Designing a minibinder for a DCC family thiol-disulfide oxidoreductase

The target is a thiol-disulfide oxidoreductase DCC family protein from Actinomycetes.

Target sequence: MTMGDVALERTLIYDADCGFCTRSAKWLARGGAVQIKPWQGIQDLEALGLTESMVEAAAYWADGGEVKAGAETAIAKALIAKGSGWQIAGRLILAPGVRHIAGQVYKLIAKNRHAMPGGTDACRLPS

Starting binder sequence: SLSDEEMAKLLMEIAEEGEEEAEKFDKNPELIAEAVKTGSGEEAEALVKIIINPIVFAYMQKQ

Structure prediction before any mutation:
């Protein structure tokens, strides 16, 4: 366990080399209820049970110094933590029908990462 | 019908539009619950965008 693990409270772990992801994370952090941390700033991913392959494929949610969820579940937990009306959006993502759609979104993104603006074009992502 | 590549680009366009819709809802987030209940064409479309955006974010990490 690293010092960073103790400090990770209500934190979404995202990829700083993805411009869309960075904008989305910054929006999520507004209001202070949700913290964000790029995986590039975590010294010991292994202590969290994460690999570079995992964090390059999806976002992760950490609370209490532990990773609690990944992918759409992580984002749902972040939206619930953000609170107010956004809690509703977070809970909708966890609904079985919407989770199925999230699985289809994943498959589409995974097959076409090279074609997506944020996937394989690092020159388009840094902002 | 659209190819997988064309569908992926459309998905990203919807996600980017979702950023704009999220800014609008951020001004009055309680309207999200109202959109879920009543869901007119325009409100339903906005709701879909703010749900699609975070799902794309979840999976759009660097490769």
């Amino acid at each position: 366990m690293t010092m960073g693990d103790v400090a990770l409270e209500r934190t979404l772990i995202y990829d700083a080399d993805c411009g869309f992801c960075t904008r989305s994370a910054k929006w999520l952090a507004r209001g202070g209820a949700v913290q964000i941390k790029p995986w590039q700033g975590i010294q010991d991913l292994e202590a969290l049970g994460l690999t570079e392959s995992m964090v390059e494929a999806a976002a992760y949610w950490a609370d209490g110094g532990e990773v609690k969820a990944g992918a759409e579940t992580a984002i749902a937990k972040a939206l619930i933590a953000k609170g107010s009306g956004w809690q509703i959006a977070g809970r909708l993502i966890l609904a079985p029908g919407v989770r199925h759609i999230a699985g289809q979104v994943y498959k589409l993104i995974a097959k076409n990462r090279h074609a997506m603006p944020g996937g394989t074009d690092a020159c388009r992502l840094p902002s | 019908s659209l190819s997988d590549e064309e569908m992926a680009k459309l998905l990203m366009e919807i996600a980017e539009e979702g950023e704009e819709e999220a800014e609008k809802f951020d001004k009055n987030p309680e309207l999200i619950a109202e959109a879920v209940k009543t869901g007119s064409g325009e409100e339903a479309e906005a709701l879909v965008k703010i749900i699609i955006n975070p799902i794309v974010f979840a999976y759009m990490q660097k490769q």

Every structure and effect described here is a computed prediction, not a measurement.

The first mutation, N53->F, sits in the binder's third helix, where the asparagine only grazes the target's F20 and S24. Does it weaken or strengthen predicted binding? It strengthens it, and the variant becomes the running best. The new ring rests against the target's F20, S24 and W27, and binder D26 gains a salt bridge to target K82. A large nonpolar side chain probably fills space beside the two target aromatics that asparagine leaves open.

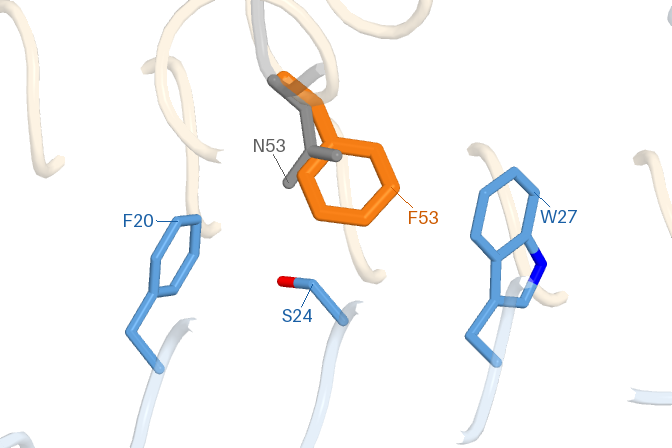
N53->F, with the old side chain in gray, the new one in orange, and target residues F20, S24 and W27 in blue. The close-ups each come from a single predicted structure, whose polar contacts are dashed; the text goes by what most predictions agree on, which may be fewer bonds.

In the binder's tail, M60 lies against the target's F20, C21 and M116. Is the M60->D variant predicted to bind more tightly than the running best? No, modelled binding is much weaker, so methionine stays. Aspartate hardly reaches the target's C18, F20, C21 and I109, and binder M12 loses touch with target M116. The likely cost is a short, charged group in a mostly nonpolar spot, with nothing to replace the lost packing.

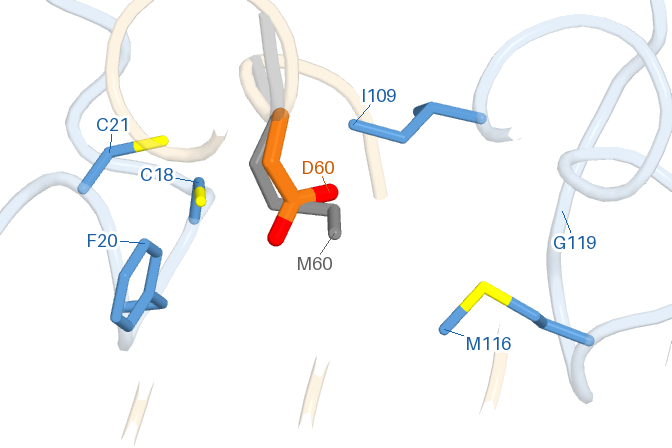
M60->D with nearby target residues, including C18, F20, C21, I109 and M116.

F57, in the binder's third helix, nestles among the target's L12, C21, S24, A25 and I75. Does F57->H strengthen the binder's predicted hold? No, it weakens it greatly, and F57 is kept. The variant cannot be placed reliably on the target, so its contacts are unknown. Histidine may be too polar for this largely greasy pocket.

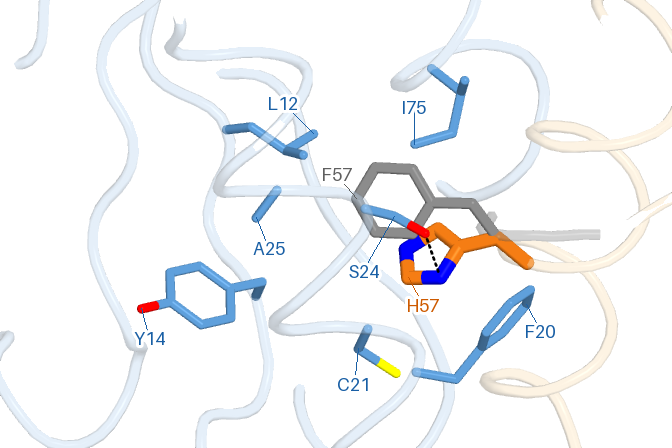
F57->H among target residues including L12, C21, S24, A25 and I75.

F53->L swaps the binder's new ring, which touches the target's F20, S24 and W27, for leucine. Is this variant predicted to be a poorer binder than the running best? Yes, a far poorer one, and it is dropped. No dependable structure emerges, but with both asparagine and leucine trailing phenylalanine, the site seems to need the size or flat face of a ring.

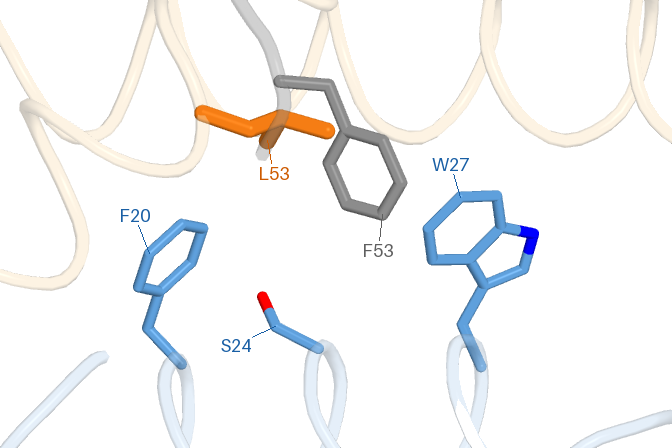
F53->L beside target residues F20, S24 and W27.

On the binder's first helix, E19 forms a salt bridge with the target's R23. Should we expect the E19->I variant to bind worse than the running best? Yes, it is predicted to bind much worse, so glutamate remains. Isoleucine leans on the target's F20 and R23, the binder shifts, and its E16 pairs with R23 instead. The original charge pair may help hold the helix in position.

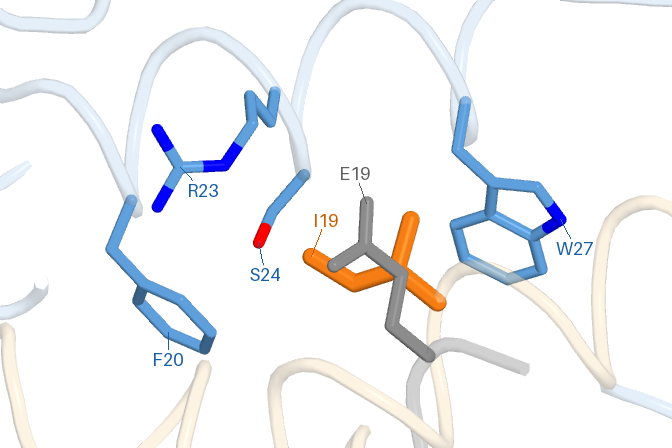
E19->I with target residues F20, R23, S24 and W27.

I55, in the binder's third helix, meets the target's I93, A102 and V105. Would the I55->W variant be predicted to bind less well than the running best? Yes, predicted binding is far weaker, and the mutation is set aside. There is no trustworthy pose to inspect, though tryptophan is plausibly too bulky for a patch that accommodates isoleucine.

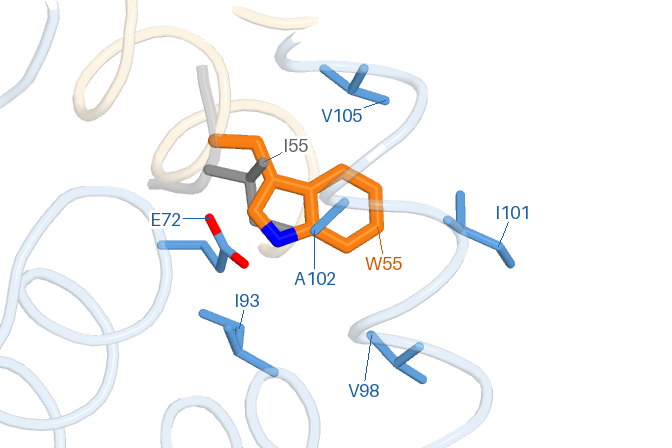
I55->W among target residues including I93, A102 and V105.

M60->I returns to the binder's tail methionine and its contacts with the target's F20, C21 and M116. Does it weaken or strengthen modelled binding? It weakens it sharply, leaving the running best unchanged. Isoleucine still touches the target's F20 and M116 but misses C21. Being nonpolar is apparently not enough here, and methionine's longer, flexible chain may simply fit better.

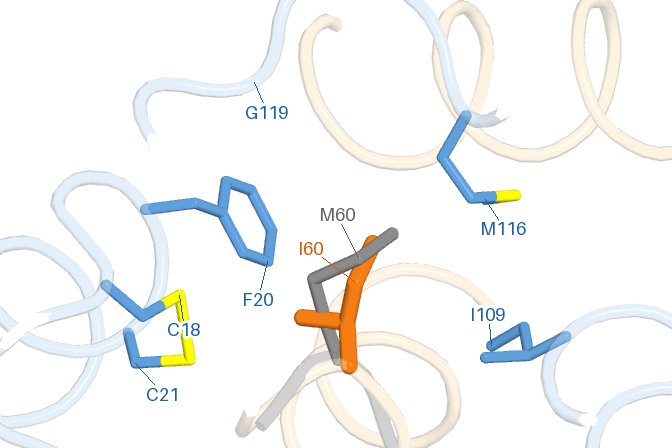
M60->I with target residues including F20, C21 and M116.

Q63, at the tip of the binder's tail, rests on the target's R113. Is the Q63->W variant expected to bind more tightly than the running best? No, predicted binding is weaker, so glutamine stays. Tryptophan leaves R113 for the target's C18, I109 and M116. Those look like suitable neighbors, so the contacts alone do not explain the loss.

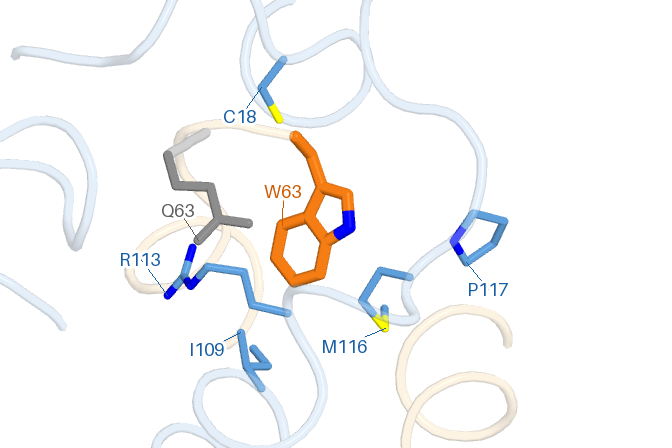
Q63->W, with the old binder laid onto the new pose, near target residues C18, I109, R113, M116 and P117.

A22, on the binder's first helix, sits against the target's W27 and W86. Does A22->L strengthen the binder's computed grip? No, it weakens it, and alanine is retained. Leucine touches the same two tryptophans, but binder D26 loses its salt bridge to target K82, and binder P29 slips from target W86 to S84. The extra bulk probably nudges its neighbors out of place.

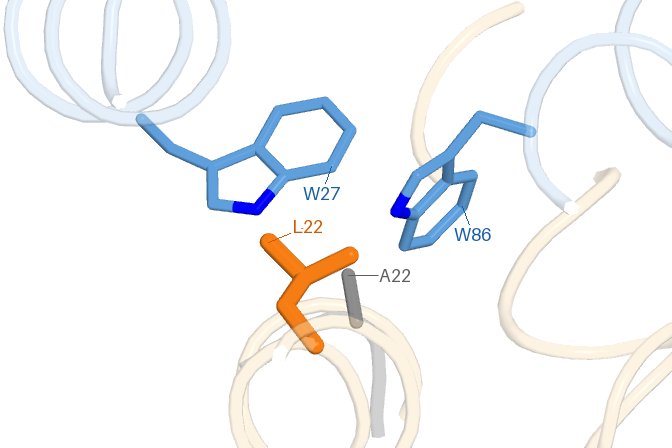
A22->L beside target residues W27 and W86.

Next door on that helix, binder E23 makes a salt bridge with the target's R30. Is the E23->Y variant predicted to be a poorer binder than the running best? No, it is modelled as a better one, and Y23 joins F53 in the new running best. Tyrosine lies against the target's W27 and R30, while binder Q63 gains a hydrogen bond to target R113. A ring probably suits the flat surfaces of tryptophan and arginine, and the lost charge may matter little because binder D26 still pairs with R30.

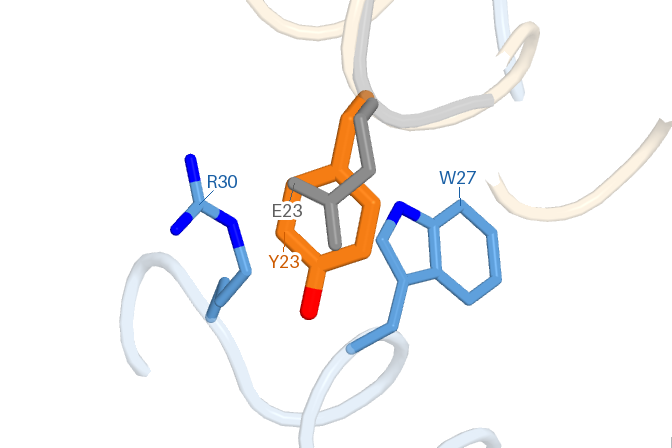
E23->Y beside target residues W27 and R30.

E19->Y makes the same substitution at the binder glutamate that pairs with the target's R23. Should this variant be expected to bind worse than the running best? Yes, it is predicted to, and it is not kept. Tyrosine contacts the target's R23 and S24, and binder E16 again takes over the salt bridge. Both uncharged replacements fall short, which suggests that R23 is best met by an acid at position 19.

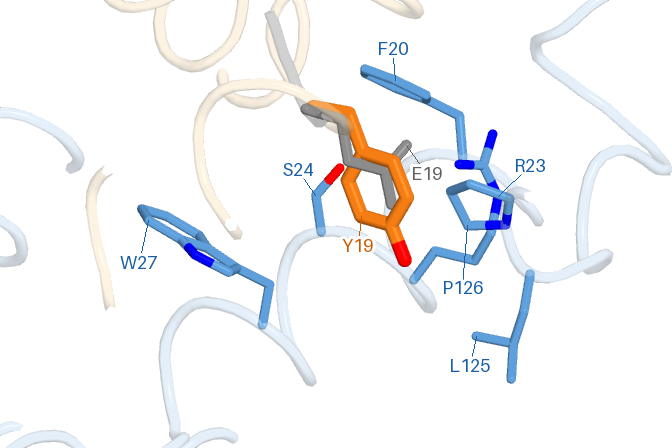
E19->Y with target residues including F20, R23, S24 and W27.

The next variant combines E5->F, I51->F, Y59->H and M60->F. In the binder's helices, E5 touches target A115, and I51 touches target A89, L92 and I93. In its tail, Y59 hydrogen bonds to target E72 amid A71, A102 and Y106, while M60 contacts target F20, C21, I109 and M116. Would its predicted binding be weaker than that of the running best? Yes, computed binding is far weaker, and all four mutations are discarded. With simultaneous changes and no reliable structure, no single mutation can be blamed.

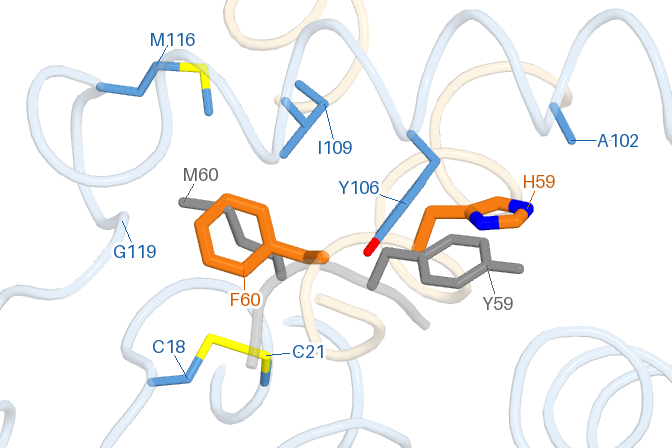
M60->F and Y59->H with target residues including C21, A102, Y106, I109 and M116.

M60->D now comes up in a binder carrying Y23, replacing the methionine that touches the target's F20, C21, I109 and M116. Does it weaken or strengthen predicted binding? It weakens it, so M60 stays. This time the aspartate settles against the target's D15, E56 and A57, with backbone-mediated hydrogen bonds to target A57 and R113. Those bonds apparently do not repay the lost nonpolar packing and the closeness of D15's negative charge in this variant.

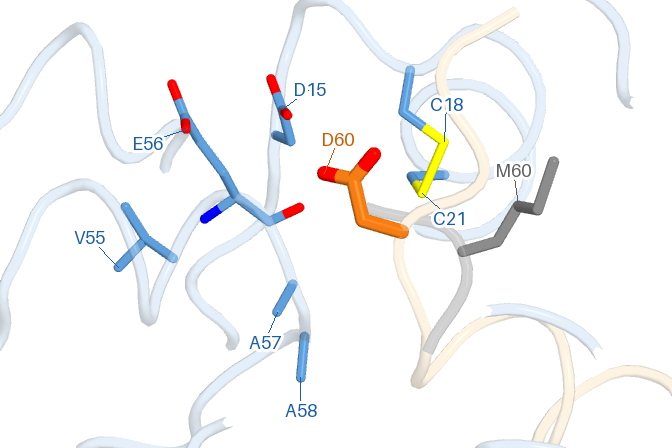
M60->D with target residues including D15, E56 and A57.

D26, on the binder's first helix, hydrogen bonds to the target's W27 and W86 and forms salt bridges with its R30 and K82. Is the D26->A variant predicted to bind more tightly than the running best? No, computed binding is much weaker, and aspartate is kept. The variant's placement is uncertain, but alanine's methyl group can make none of those polar links, which is the likely cause.

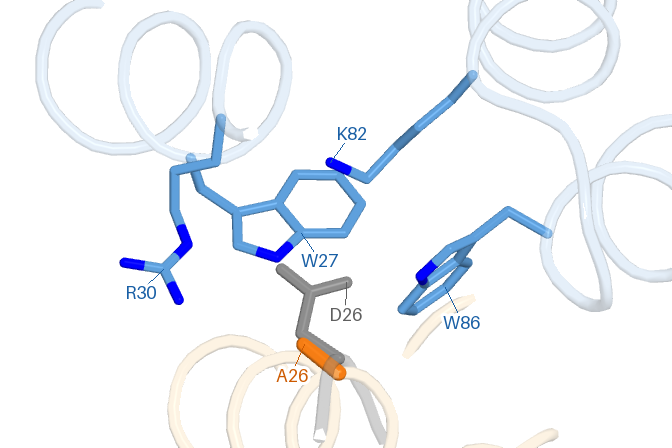
D26->A, with the variant laid onto the earlier design's pose, near target residues W27, R30, K82 and W86.

Binder M12, also in the first helix, touches the target's F20, M116 and P117. Does M12->I strengthen the binder's predicted hold? No, it weakens it, so methionine remains. Isoleucine keeps target M116 and P117 but loses F20, probably because it is too short.

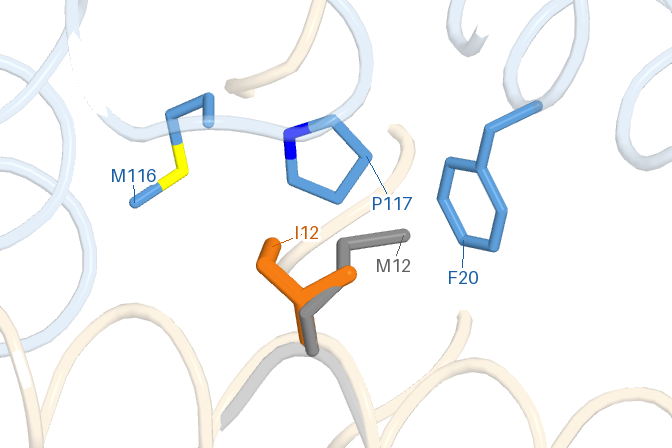
M12->I with target residues F20, M116 and P117.

Another variant combines L2->P, K27->E, P54->L and M60->D. The binder's L2 and K27, both in the first helix, have no consistent target contact. Its P54, in the third helix, touches target I75, L79 and I93, and its M60 touches target F20, C21, I109 and M116. Is this variant predicted to be a poorer binder than the running best? No, it is predicted to be a better one, and all four mutations are carried forward.

Binder L54 keeps proline's partners and also reaches target W27, while binder F57 picks up target L28. Binder D60 again lies by the target's D15, E56 and A57, with the same hydrogen bonds. The binder's P2 makes no lasting contact, and its E27 only brushes target R30. Since M60->D alone lowers predicted binding, the gain seems to depend on one or more of its companions. Fuller packing by L54 is a plausible source, but no variant isolates it.

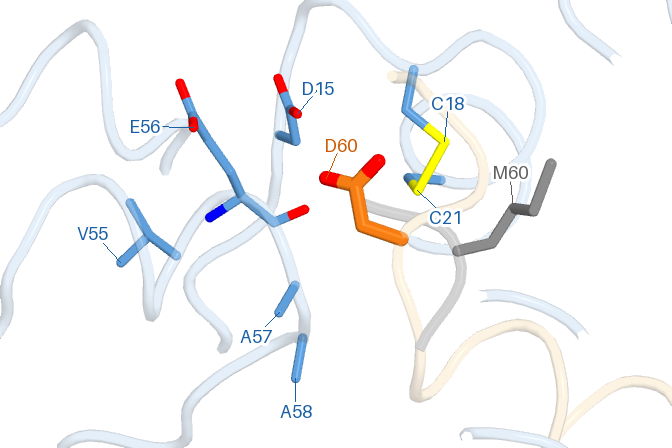
M60->D in the combined variant, with target residues including D15, E56 and A57.

The best design overall carries L2->P, E23->Y, K27->E, N53->F, P54->L and M60->D. It is predicted to bind far better than the start, with a confidently modelled interface. Its sequence is: SPSDEEMAKLLMEIAEEGEEEAYKFDENPELIAEAVKTGSGEEAEALVKIIIFLIVFAYDQKQ

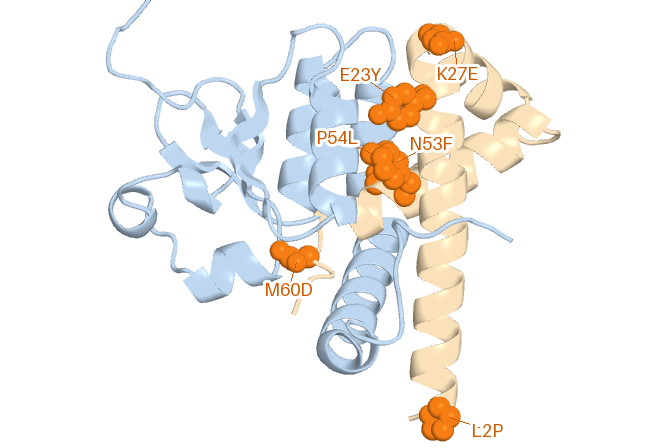
The whole final complex, with the target in pale blue, the binder in pale orange, and side chains that differ from the start as orange spheres.

The predictions favor a nonpolar core on the binder's third helix: phenylalanine at 53 against target F20 and W27, phenylalanine at 57 by target L12 and I75, and isoleucine at 55 by target A102 and V105. Leucine at 54 is supported only as part of a combination. On the binder's first helix, they favor methionine at 12, a small residue at 22, tyrosine at 23 against target W27 and R30, and acids at 19 and 26, facing target R23 and the R30 and K82 pair respectively.

They argue against histidine at binder position 57, leucine at 53, added bulk at 22, 55 or 63, and removing the charge at 19 or 26. Position 60 depends on context: methionine beats each single replacement tried, and aspartate appears in a better design only alongside other mutations.